# A nanobody against HypA: reading the interface through mutations

The target was the hydrogenase maturation factor HypA from Candidatus Hakubella thermalkaliphila: MHEFSITQDMINVVVDQAKKSGARKVKRVSLALGELSSVTEESVNFCFQALSKGTIAEGAELIFRTVPATYRCHQCQEQFSGEEDRLTCPRCGGSQISLVEGNDILVESIEAEA

The starting binder was a 121-residue nanobody: QVQLVESGGGLVQAGGSLRLSCAASGFTYPIKQTAWYRQAPGKEREWVAAIDVTGGTTRYADSVKGRFTISRDNAKNTVYLQMNSLKPEDTAVYYCNVQASPGRGLSMSYWGQGTQVTVSA

Predicted structure:
């Protein structure tokens, strides 16, 4: 499942980073979740509880914030937050628009203890 | 081993300038963005500026726009924050933040230890 794969990769990186800093336990992981991400807060929480067992990340608190979608017009380089149904650049009316932020999950910070 | 080393902080009079550096090394994943954040005593950490490594696009918080410039030296793998027309309100610990991605919709933030900037009246 997609959410299991992403959550496993996240746990691996978090654990590696915590161990490199000398930590023996991860207390908290702060996550920025893109509003268009393929995973949800609930799905990540569920997968994390299952996949973190036996690691130093087991029992860590997950803190989420939502990141709104941000788009760029390739005609005029304007960046803008999406309204639903927006199909054109609000500055120049161009239709060559791509998503530049809001489609992934970011580990913003880790709180760990030795 | 990933290392982020900030430098260039110090004490400066209002109206003066400082240039901060963030030297990055040891990354095994592609770097997507380098940013500067700052935190004044008793306040939350706030975003200041960012540079997109792949596209070279720069962005600034309104409070620093026109006074601060973020830039990258590819040869040294170092990002700079040129801070001009400094105000006492700019006094803070400045942190370098690097985001790198192992792929698959996941990104990871790395933080430096911070460098103190103090602007006296």
């Amino acid at each position: 499942m997609h959410e299991f794969s992403i959550t496993q990769d996240m746990i691996n990186v978090v654990v590696d980073q915590a161990k490199k800093s000398g930590a023996r336990k991860v207390k908290r992981v702060s996550l920025a979740l893109g509003e268009l991400s393929s995973v949800t807060e609930e799905s990540v929480n569920f997968c994390f509880q299952a996949l973190s067992k036996g690691t130093i990340a087991e029992g860590a608190e997950l803190i989420f914030r939502t990141v709104p979608a941000t788009y760029r017009c390739h005609q005029c380089q304007e960046q803008f937050s999406g309204e639903e149904d927006r199909l054109t650049c609000p500055r120049c009316g161009g239709s060559q628009i791509s998503l530049v932020e809001g489609n992934d999950i970011l580990v913003e910070s880790i709180e760990a203890e030795a | 081993q990933v290392q982020l080393v900030e430098s260039g902080g110090g004490l400066v009079q209002a109206g003066g300038s400082l240039r901060l550096s963030c030297a990055a090394s040891g990354f095994t994943y592609p770097i997507k963005q380098t940013a500067w954040y700052r935190q004044a005593p008793g306040k939350e950490r706030e975003w200041v500026a960012a540079i997109d490594v792949t596209g070279g696009t720069t962005r600034y918080a309104d409070s620093v726009k026109g006074r601060f410039t973020i830039s990258r030296d590819n040869a040294k793998n170092t990002v700079y924050l040129q801070m001009n027309s400094l105000k006492p309100e700019d006094t803070a610990v400045y942190y370098c933040n690097v985001q790198a991605s192992p792929g698959r919709g996941l990104s990871m933030s790395y933080w430096g230890q911070g460098t103190q900037v103090t602007v006296s009246a």

The site spanned a target helix carrying D9, M10, V13 and Q17, and a strand running from I105 to I110. The nanobody's CDR3 paired with that strand through its backbone and laid side chains against the helix. Numbering is sequential along each chain, not by an antibody scheme.

All structures and binding outcomes here were computed, and none was measured. Each trial mutated the incumbent, the best design so far, and was compared with it.

## CDR3 between strand and helix

Trial 1 made S109L. The binder's serine had a backbone hydrogen bond to target V107 and rested against target E108. The mutation was predicted to be strongly deleterious. No reliable binding pose emerged, perhaps because leucine was too bulky and greasy beside the glutamate.

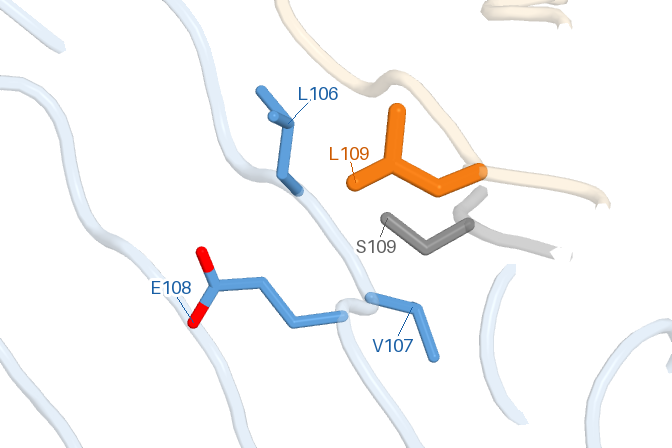
S109L near target L106, V107 and E108, with the old side chain in gray, the new one in orange and target residues in blue. Here and below, any dashes link polar atoms that lie close in one sampled model; some don't hold up in repeat predictions, and the text doesn't count them.

Trial 2 combined Q99R and L106T. Binder Q99 had touched target L106, while the binder's own L106 lay against target D9 and M10. This pair was also predicted to be strongly deleterious, leaving the pose uncertain. Either a charge beside the target's leucine or lost hydrophobic bulk at the helix could have been responsible.

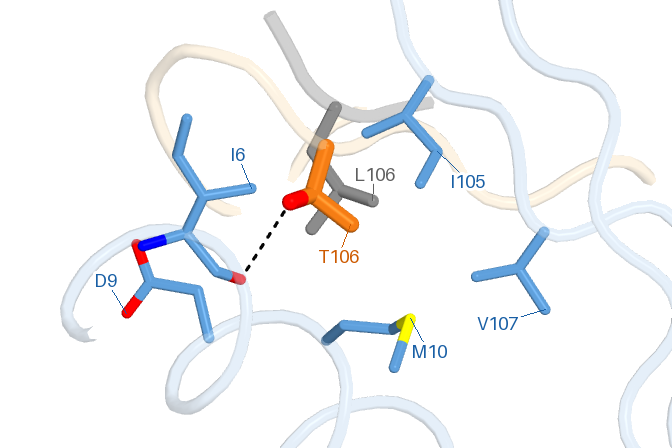
L106T with target I6, D9, M10, I105 and V107.

Trial 3 introduced P102V, replacing a CDR3 proline that had no consistent contact with the target. The prediction was beneficial, and the variant became the incumbent. The valine met target V13, and binder L106 additionally reached target I105. A small branched side chain probably suited this hydrophobic spot on the helix.

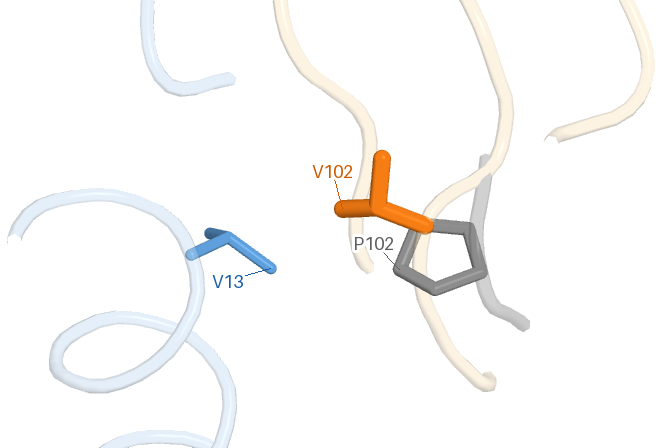
P102V with target V13.

Trial 4 tried Q99M at the glutamine touching target L106. It was predicted to be neutral and was not kept. Methionine made the same contact, and binder Y110 settled against target Q17. A similarly sized, uncharged side chain apparently served equally well.

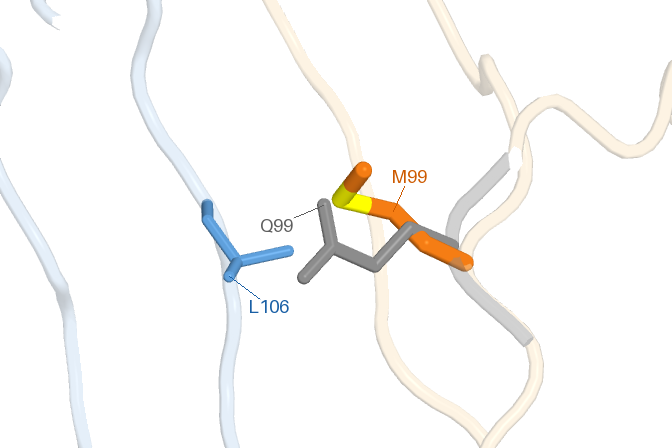
Q99M with target L106.

Trial 5 paired L106E with Y110F. The binder's leucine had nestled against target D9, M10 and I105, and its tyrosine had grazed Q17. Together they were predicted to be strongly deleterious. The complex could not be modelled reliably. An acid among hydrophobic residues and next to D9 was a plausible cause, though it was not tested alone.

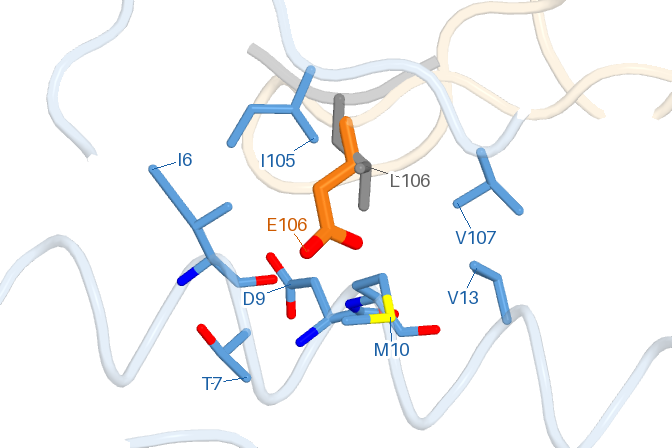
L106E laid onto the earlier design's pose, with target residues including D9, M10 and I105.

## CDR3 and the neighboring loops

Trial 6 made K32G in CDR1 and S107N in CDR3. The lysine had formed a salt bridge with target D104, and the serine's backbone had bonded to target I105 and V107. The predicted effect was strongly deleterious. The pose shifted: G32 made no lasting contact, N107's backbone paired with target E108 and I110 instead, and binder W111 lost its hydrogen bond to the E108 backbone. The strand pairing seemed to have slipped out of register, through either mutation or both.

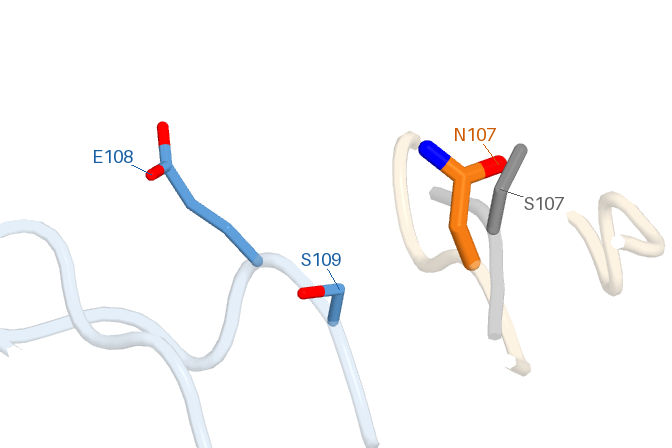
S107N with target E108 and S109, the old binder laid onto the new pose.

Trial 7 changed only the binder leucine contacting target D9, M10 and I105, with L106H. This was predicted to be strongly deleterious, and no dependable pose was found. Together with the threonine and glutamate variants, it suggested that this spot needed an aliphatic, hydrophobic side chain.

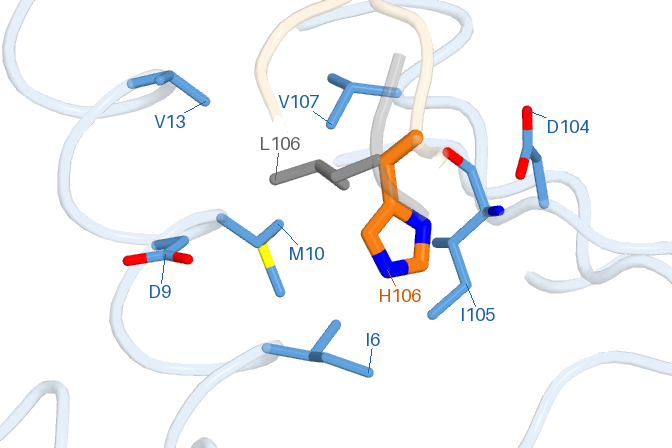
L106H laid onto the earlier design's pose, with target residues including D9, M10 and I105.

Trial 8 combined R59M, at a CDR2 arginine that brushed target Q79, with V102P, at the valine against target V13. The combination was predicted to be strongly deleterious, with no clear docking arrangement. Proline alone would only have restored the starting design, so R59M probably contributed, although the arginine's faint contact did not explain why.

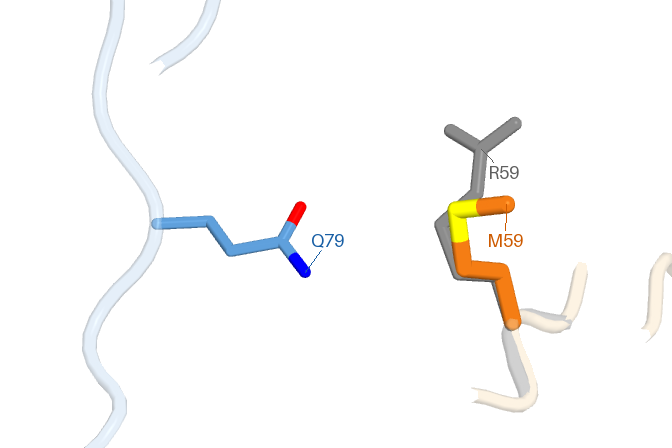
R59M laid onto the earlier design's pose, with target Q79.

## The CDR3 turn and strand entry

Trial 9 tested G105S, where the binder's glycine made a backbone hydrogen bond to target I105. The prediction was neutral, so the incumbent stayed. Serine preserved the bond, and binder Y110 again leaned on target Q17. Glycine's flexibility was apparently unnecessary here.

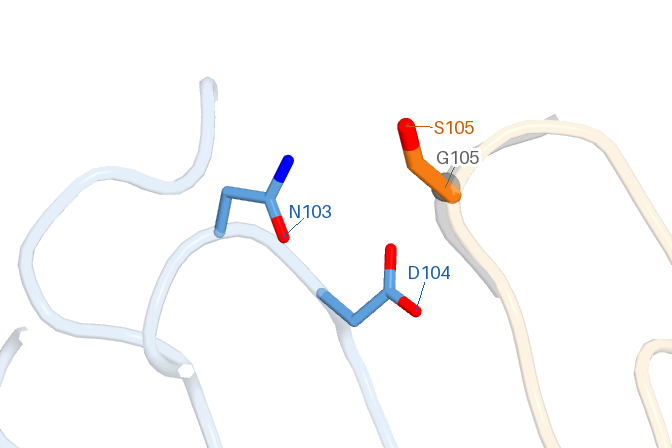
G105S with target N103 and D104.

Trial 10 brought together R104Y and S107A. In the incumbent, the arginine only skimmed target I6, while the serine's backbone paired with target I105 and V107. The pair was predicted to be deleterious. Tyrosine still skimmed I6 and alanine kept the pairing, so the contacts did not account for the decline.

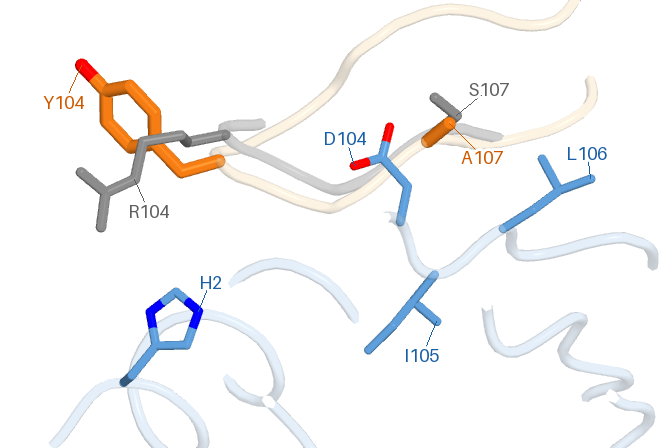
R104Y and S107A with target H2, D104, I105 and L106.

Trial 11 made V102N and Y110F, at binder residues that had pressed against target V13 and grazed Q17, respectively. These too were predicted to be deleterious. Asparagine hydrogen-bonded to target D9, and phenylalanine lay against Q17. Binder R104 gained a salt bridge to D9 and binder S107 touched target L106, but binder L106 lost target I105. The new contacts may not have repaid the lost hydrophobic ones at V13 and I105.

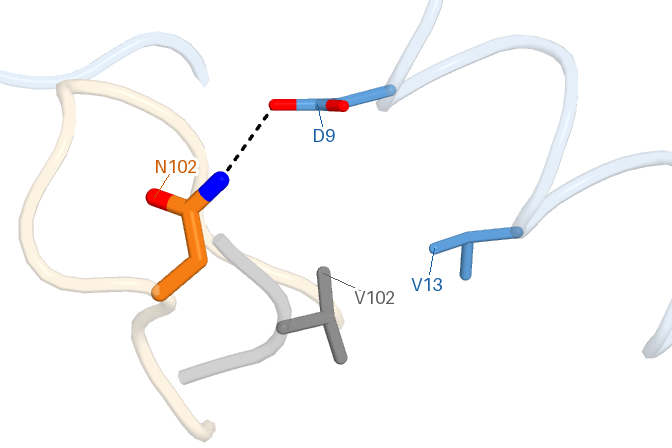
V102N with target D9 and V13.

Trial 12 returned to the glycine bonded to target I105, with G105L. Predicted to be neutral, it was not adopted. Leucine kept the backbone bond and touched target D104, while binder Y110 met Q17. There seemed to be room for bulk, but no reward for it.

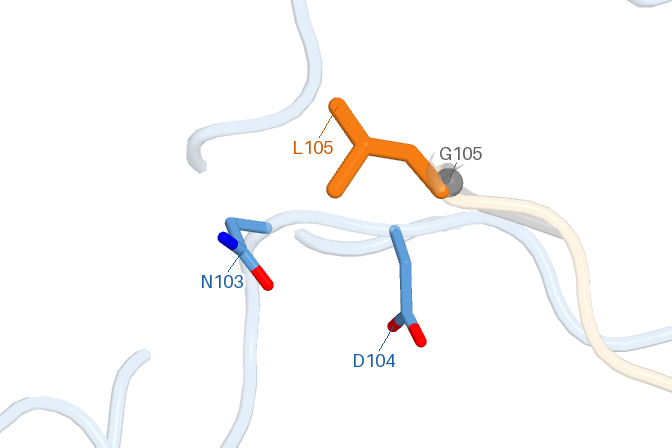
G105L with target N103 and D104.

## CDR1 and the target's D104 loop

Trial 13 introduced Y29R at a CDR1 tyrosine lightly touching target V13. The mutation was predicted to be deleterious. Arginine found no stable partner, and an aromatic ring was probably the better neighbor for a hydrophobic valine.

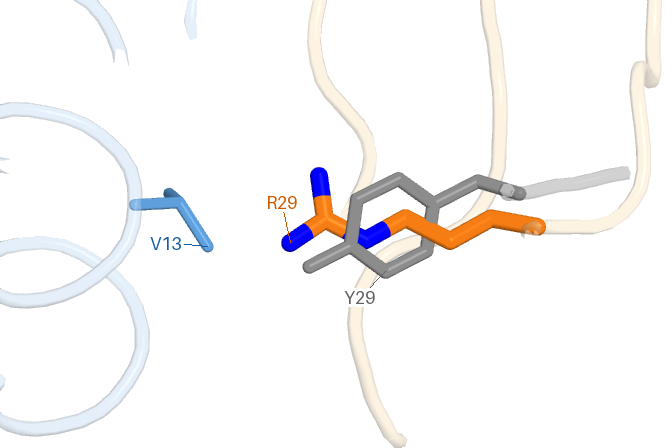
Y29R with target V13.

Trial 14 made K32W, replacing the binder lysine salt-bridged to target D104. Its predicted effect was deleterious as well. Tryptophan made no persistent contact, although binder Y110 rested on target Q17. Like glycine earlier, it could not supply the positive charge that presumably suited the aspartate.

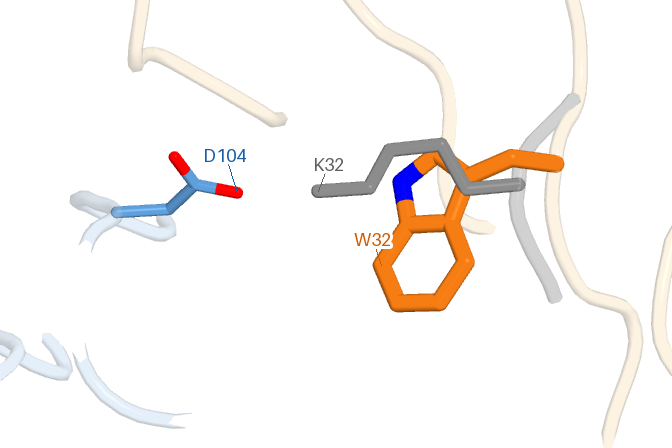
K32W with target D104.

Trial 15 tried G105K at the glycine whose backbone held target I105. The outcome was predicted to be neutral, leaving the incumbent in place. Lysine retained that bond and touched target D104 without forming a salt bridge. With serine, leucine and lysine all tolerated, the position appeared to work through its backbone.

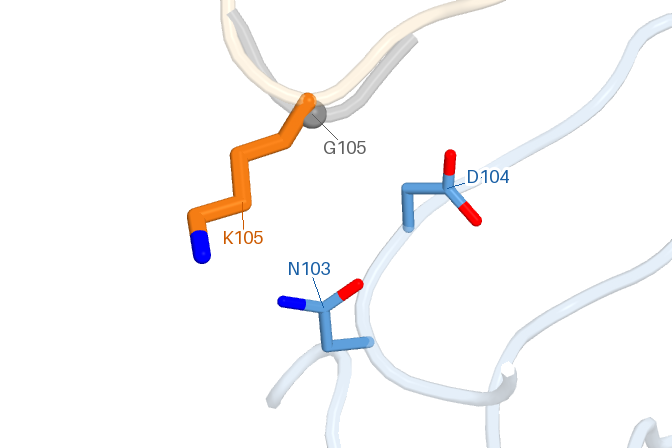
G105K with target N103 and D104.

## CDR2 and CDR3 across the site

Trial 16 paired T57W with S107L. The CDR2 threonine had hydrogen-bonded to target R72, and the serine had backbone bonds to target I105 and V107. The pair was predicted to be beneficial, and both entered the incumbent. Tryptophan spread across target R72, Q79 and V100. Leucine kept the strand pairing and added contacts with target D104 and L106, while binder K32 lost its salt bridge. Greater buried surface likely outweighed that loss, but neither mutation could be credited alone.

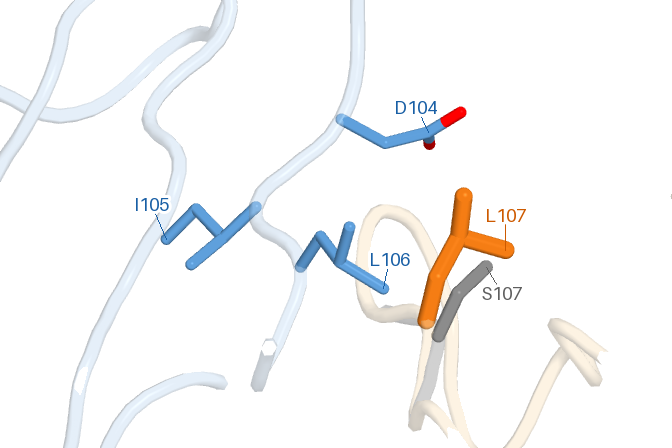
S107L with target D104, I105 and L106.

Trial 17 made G55D and G103S. The CDR2 glycine had no regular target partner, and the CDR3 glycine only brushed target D9. These mutations were predicted to be beneficial and were carried forward. D55 formed a salt bridge with target R72, and S103 hydrogen-bonded to D9. Binder Q1 reached target K20, Y29 closed on V13 and K32 regained D104, while binder R59 lost a salt bridge to target E101. Matching polar groups to charged target residues probably helped, though the two contributions were not separated.

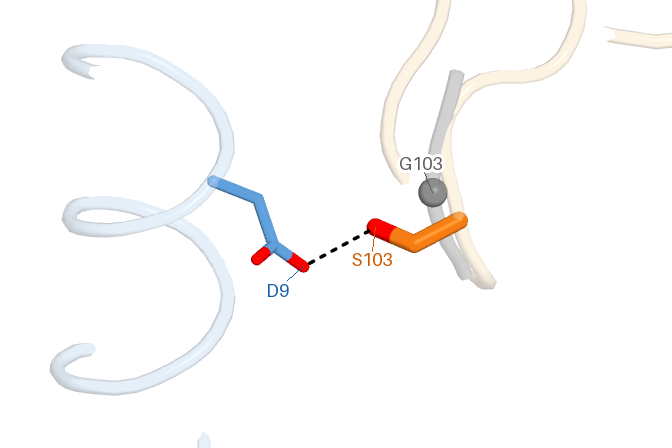
G103S with target D9.

## The resulting interface

The best design carried G55D, T57W, P102V, G103S and S107L. It was predicted to be far better than the start, with a confidently modelled interface.

Its sequence was: QVQLVESGGGLVQAGGSLRLSCAASGFTYPIKQTAWYRQAPGKEREWVAAIDVTDGWTRYADSVKGRFTISRDNAKNTVYLQMNSLKPEDTAVYYCNVQASVSRGLLMSYWGQGTQVTVSA

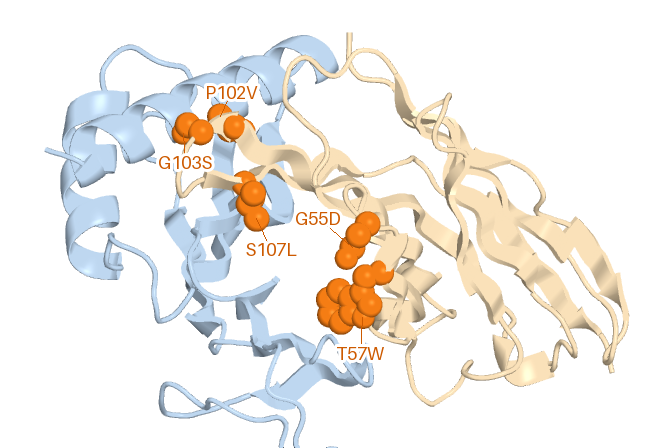
The whole final complex, with the target in pale blue, the binder in pale orange and side chains that differ from the start as orange spheres.

The predictions favored a CDR3 paired in register with target I105 and V107 through binder positions 105, 107 and 109, with binder W111 bonding to the target's E108 backbone. Hydrophobic side chains faced the helix: binder L106 at M10, and V102 and M108 at V13, supported by aromatic Y29. Binder position 105 accepted varied side chains, and position 99 accepted glutamine or methionine.

Around this core, the predictions favored binder K32 opposite target D104. They also favored two pairs, each tested only together: large nonpolar side chains at binder 57 and 107, and an acid at 55 facing target R72 with a serine at 103 facing D9. They disfavored polar or charged replacements for binder L106, leucine at 109, arginine at 29, tryptophan at 32 and, less certainly, giving up V102 or R59.